# Swaps in a minibinder against a DUF4376 domain-containing protein

The target is a DUF4376 domain-containing protein from the Acinetobacter calcoaceticus/baumannii complex.

Target sequence: MISTENANFIVNGHGQLITQLSGGAEFISAHLSEGQFLTTKPKPDALSYWDFKLEDWLLAPQRPDAYSNFDFISKRWIDSRSLEEVKAQKWNEIKQMRDIREFGGFEYGGNWFDSDIKSQSRIATAAMLGVNVEWTLKDNSTINLNPDQLIELRTALANHINNTHELGRIARAKIAEASTKEEVDTVALV

Starting binder: MIEEARKFLDEIADDFREIAGDGEDLEPALKKILKFMLSLFAFRNDVPDEEFQEMLKIFGLDDD

All structures and binding outcomes here come from computation, and none has been measured.

## Candidate 1: I33L/F36V

Summary for I33L/F36V: a neutral change in predicted binding. Both swaps lie in the binder's second helix and keep their positions hydrophobic. Neither the starting design nor this variant settles into a reliable placement on the target, so there are no contacts to compare. The starting design remains the template, the best design so far and the base for the next swap.

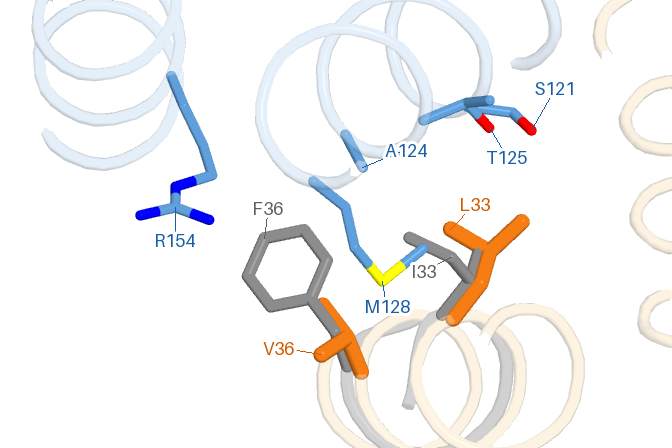
I33L/F36V near target A124, M128 and R154, with old side chains in gray, new ones in orange and target residues in blue. These views use one predicted model apiece and draw its polar contacts as dashes; some don't hold up in repeat predictions, and the text doesn't count them.

## Candidate 2: F43L/D46E

F43L/D46E is predicted to render the binder more potent at binding the target. A defined interface now appears. L43, in the second helix, rests against target I161, N162 and H165, while E46, in the following loop, forms salt bridges with target R98 and R172.

Leucine may fit where a rigid ring does not, and glutamate's extra methylene may help it reach the arginines. Neither swap can be credited alone. Both enter the template.

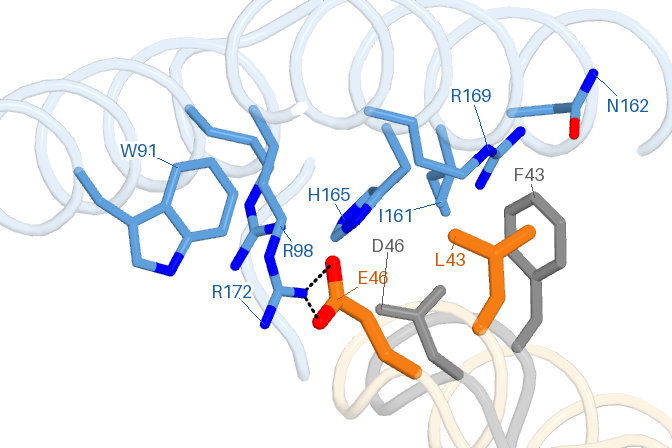
F43L/D46E with target R98, I161, N162, H165 and R172.

## Candidate 3: L40Y

With L40Y applied, binding to the target is presumably maintained. L40, in the second helix, touches target I161. Tyrosine keeps that contact, leans on target Q120 and hydrogen-bonds to both Q120 and E102.

Binder R44 gains a salt bridge with target D99 but loses its hydrogen bond to Q120. Binder M37 also leaves Q120, and binder L43 leaves target N162. Gains and losses appear to cancel, and the template keeps L40.

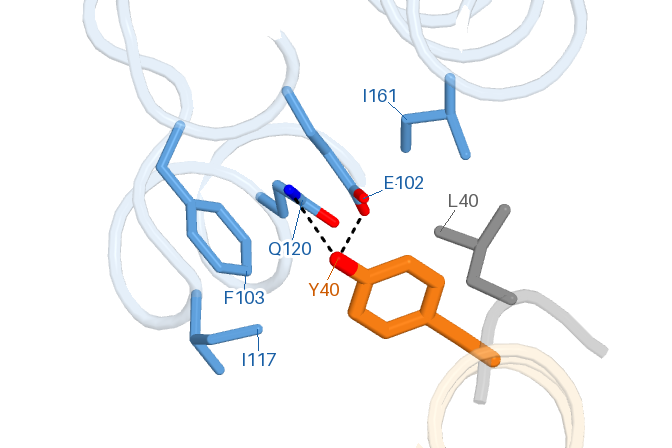
L40Y with target E102, Q120 and I161.

## Candidate 4: I12N/E46Q

The binder bearing I12N/E46Q is expected to engage the target less tightly than the template does. In the template, I12 of the first helix lies against target S121, and E46 pairs with target R98 and R172. The variant has no dependable docking position.

One swap makes a hydrophobic contact polar and the other removes a charge. Either could be responsible, and neither is kept.

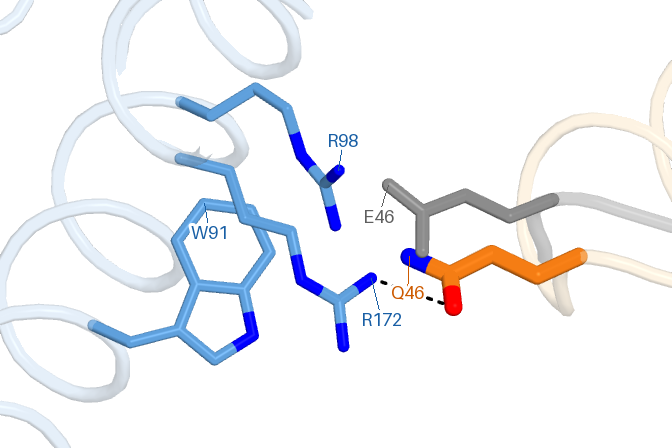
E46Q with target W91, R98 and R172.

## Candidate 5: I19Q

Predicted binding strength for the I19Q variant seems level with the template's. Position 19, in the first helix, touches target T125 as either isoleucine or glutamine. Glutamine's methylenes can probably supply a similar contact. The template retains I19.

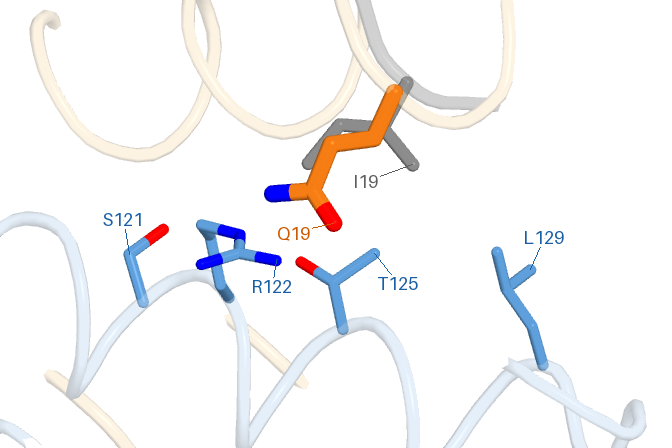
I19Q with target R122 and T125.

## Candidate 6: M37A/L43F

Summary for M37A/L43F: a predicted setback. In the template, M37 of the second helix covers target Q120 and S121, and L43 meets target I161, N162 and H165. After the swaps, the binder cannot be placed with confidence.

Alanine removes most of methionine's reach, and phenylalanine restores the starting design's bulk at 43. A gap, crowding or both could explain the result. The template is unchanged.

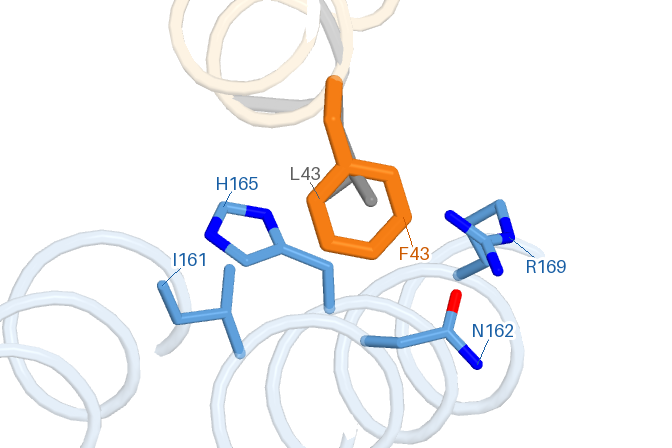
L43F laid onto the earlier design's pose, with target I161, N162 and H165.

## Candidate 7: F36E

In the prediction, F36E renders the binder far more potent. F36 lies against target A124, R154 and A158. Glutamate replaces that packing with a salt bridge to R154, which suggests that this spot is better served by a complementary charge than by a hydrophobic ring.

Other contacts shift too. Binder R44 gains a backbone hydrogen bond with target R98, and binder E46 trades R98 for target K95. Binder I33 loses target T125, and binder L43 loses target N162. F36E joins the template.

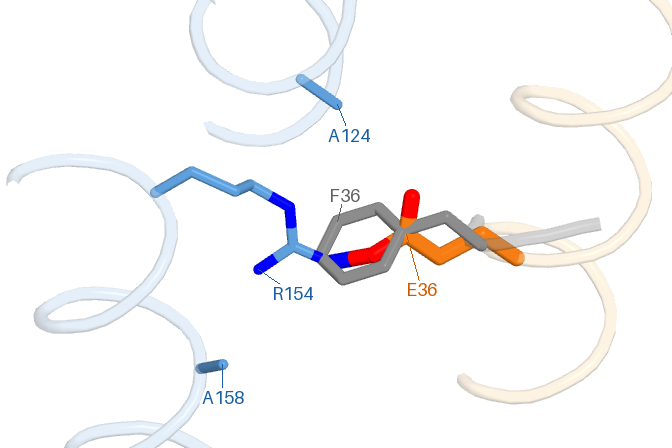
F36E with target A124, R154 and A158.

## Candidate 8: K32M/M37N

With K32M/M37N applied, binding is presumably much reduced. Position 32, in the second helix, contacts target M128 both before and after. The shorter, polar N37 only grazes target S121, where methionine covered both Q120 and S121. Binder L40 also loses target I161, although binder E46 gains a hydrogen bond to target W91.

Lost packing around 37 is a plausible cause, consistent with M37A/L43F, but neither candidate isolates that position. Both swaps are dropped.

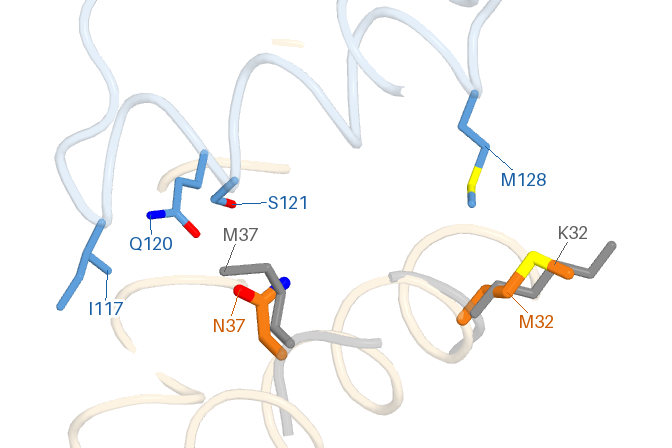
K32M/M37N with target Q120, S121 and M128.

## Candidate 9: R44A

The binder bearing R44A is predicted to engage the target far less tightly than the template does. R44, late in the second helix, forms a salt bridge with target E102, a hydrogen bond to Q120 and a backbone hydrogen bond with R98, and it rests on F103.

With alanine, no reliable complex emerges. A methyl group probably offers too little at a site rich in polar partners. R44 stays.

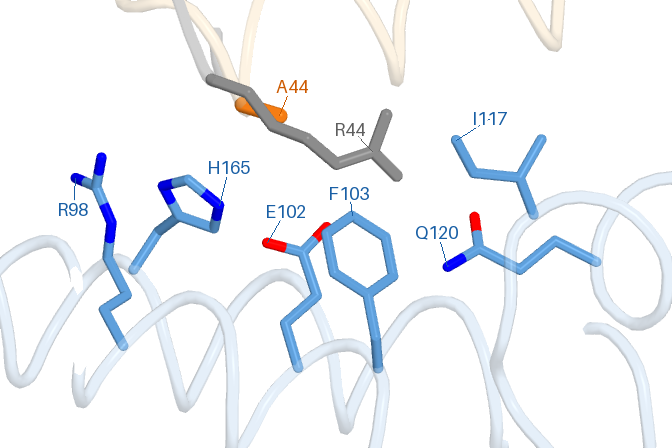
R44A with target R98, E102, F103 and Q120.

## Candidate 10: I19Q/I33V

Modelled binding strength for the I19Q/I33V variant seems higher than for the template. Q19 preserves isoleucine's contacts with target R122 and T125, and its amide adds a hydrogen bond to the R122 backbone. The smaller V33 keeps target A124 but lets go of M128.

The new hydrogen bond may help, but I19Q alone was neutral on an earlier template, so the gain could come from V33 or the combination. Both swaps are carried forward.

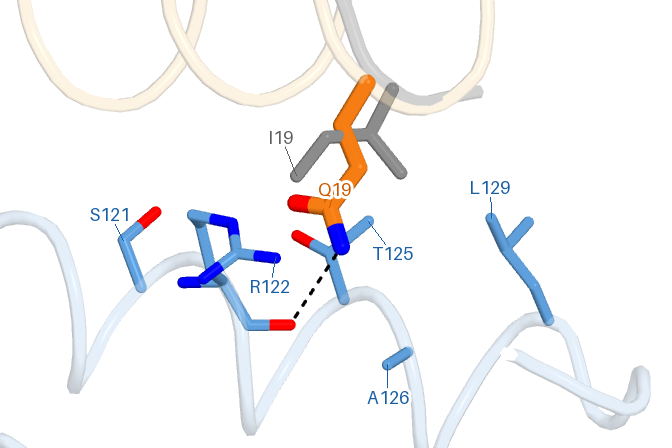
I19Q with target R122 and T125.

## Candidate 11: L40Y

Summary for L40Y on the current template: a predicted improvement. Leucine reaches only target I161, while the larger tyrosine spans A158 and I161. New packing also appears between binder A29 and target M128, binder E36 and target R154, and binder R44 and target I117. R44 loses its hydrogen bond to target Q120.

This swap was neutral before F36E and I19Q/I33V. One possible reason is that F36 then occupied the surface at A158, which is now free for tyrosine. L40Y enters the template.

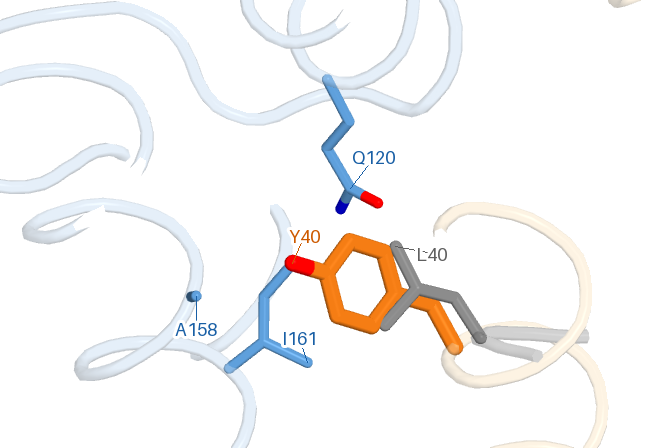
L40Y with target Q120, A158 and I161.

## Candidate 12: R44D

R44D leaves the binder neither more nor less potent in the prediction. R44 has a salt bridge with target E102 and a backbone hydrogen bond with R98, and it lies against E102, F103, I117 and H165. Aspartate instead hydrogen-bonds to H165 and puts a negative charge near E102. Binder E46 also loses its hydrogen bond to target W91.

The contacts do not explain why so much loss is tolerated, but a positive charge at 44 is evidently not required. The template keeps R44.

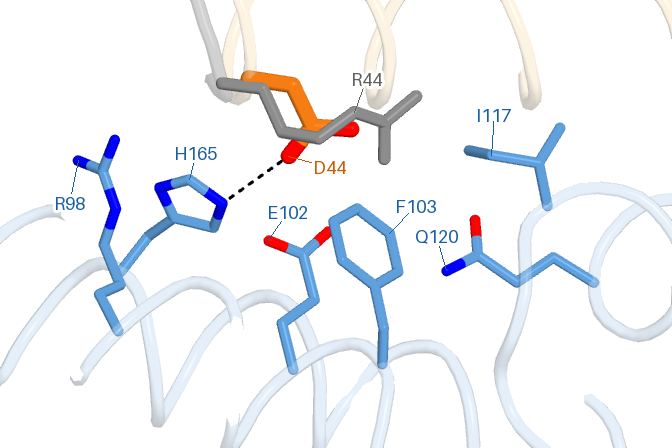
R44D with target R98, E102, F103, I117 and H165.

## Candidate 13: V33L/R44K

With V33L/R44K applied, binding is presumably sharply reduced. The template's V33 sits against target A124, and its R44 reaches across target R98, E102, F103, I117 and H165. The variant finds no trustworthy placement.

Leucine may crowd A124, or lysine may fail to reproduce the contacts of arginine's flat guanidinium group. The two possibilities cannot be separated, and neither swap is retained.

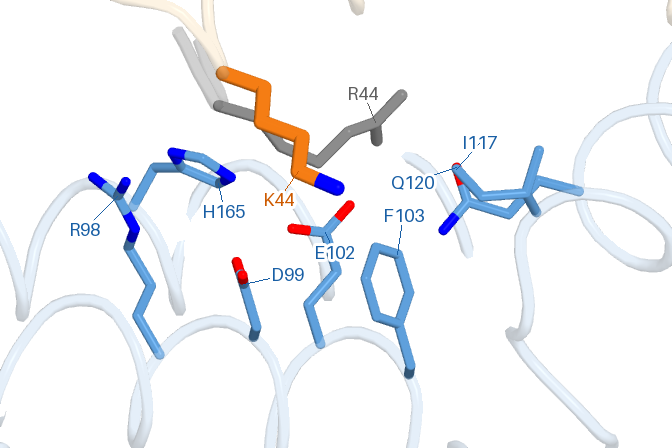
R44K with target R98, E102, F103, I117 and H165.

## Candidate 14: E46G

The binder bearing E46G is expected to engage the target about as tightly as the template does. E46 rests on target W91, hydrogen-bonds to it and forms a salt bridge with target R172. Glycine makes no lasting contact, so these loop interactions seem dispensable in this template. E46 remains.

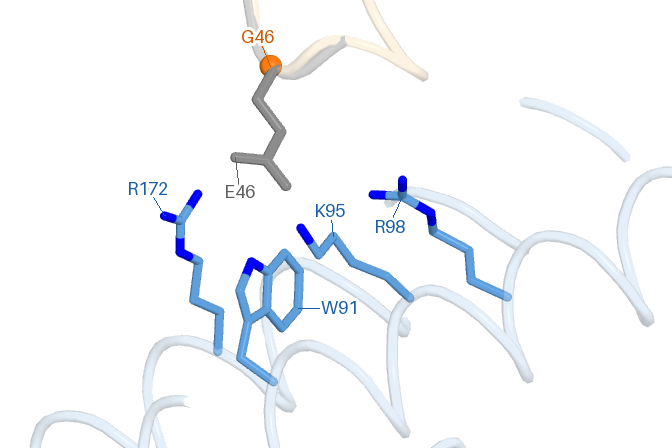
E46G with target W91 and R172.

## Candidate 15: E46Y

Predicted binding strength for the E46Y variant seems far lower than for the template. Glutamate's contacts with target W91 and R172 give way to a complex with no settled arrangement. Since glycine is tolerated, the missing charge alone is an unlikely cause. More probably, the bulky ring does not fit here. The swap is dropped.

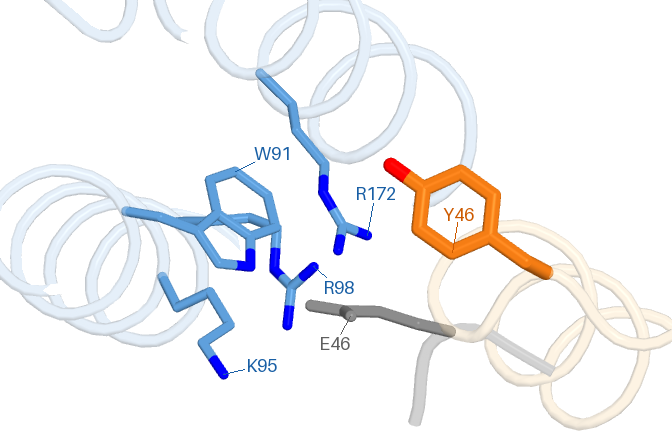
E46Y laid onto the earlier design's pose, with target W91, K95, R98 and R172.

## Candidate 16: F16V/R44Q

Summary for F16V/R44Q: a large predicted setback. F16, in the first helix, lies against target T125, whereas the smaller valine only brushes S121 and T125. Q44 replaces arginine's broad contacts with a hydrogen bond to target D99. Binder A29 loses target M128, binder Y40 loses target A158, and binder E46 loses its hydrogen bond to target W91.

These scattered losses suggest that the binder sits less snugly overall, though neither swap can be singled out. The template stands.

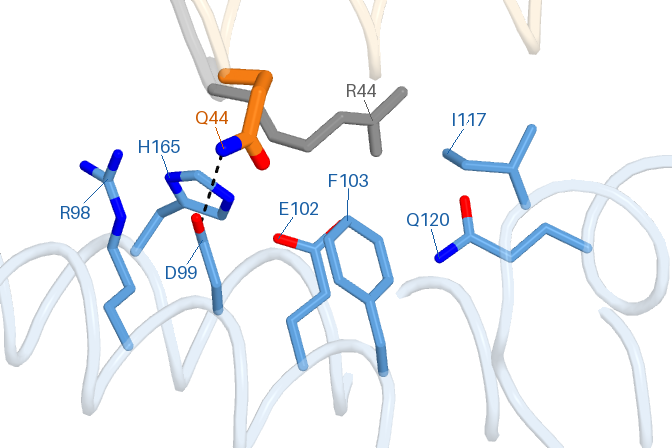
F16V/R44Q as seen at position 44, with target D99, E102, F103 and H165.

## The final design and what the target wants

The best design is candidate 11, which carries I19Q/I33V/F36E/L40Y/F43L/D46E. Its modelled interface is confident, and its predicted binding is far better than the starting design's.

Final binder: MIEEARKFLDEIADDFREQAGDGEDLEPALKKVLKEMLSYFALRNEVPDEEFQEMLKIFGLDDD

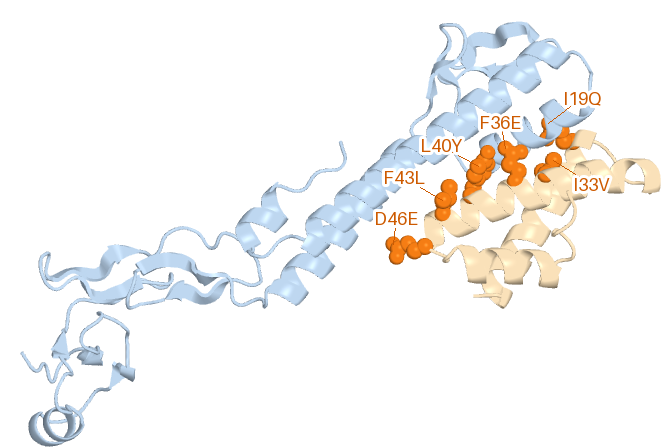
The whole final complex, with the target in pale blue, the binder in pale orange and side chains that differ from the start as orange spheres.

The predictions favor a binder whose second helix carries much of the interface. The clearest preference is glutamate at 36, paired with target R154. With that in place, tyrosine at 40 is favored over target A158 and I161. Methionine at 37 against target Q120 and S121, leucine at 43 against H165 and valine at 33 against A124 are also preferred, though only on evidence from paired swaps.

At binder position 44, the predictions support arginine facing target E102, with aspartate an unexplained equal. Alanine is strongly disfavored, and lysine and glutamine fare poorly in the pairs tried. Position 46 accepts glutamate or glycine, but tyrosine is best avoided.

On the binder's first helix, the modelled complex sets hydrophobic F8, I12, F16 and A20 against target I117, S121, T125 and L129, respectively. Binder D15 pairs with target K118, and Q19 reaches the backbone of target R122. Candidates that shrink F16 or M37, or make I12 polar, all lose predicted binding, so the cautious choice is to preserve that packing.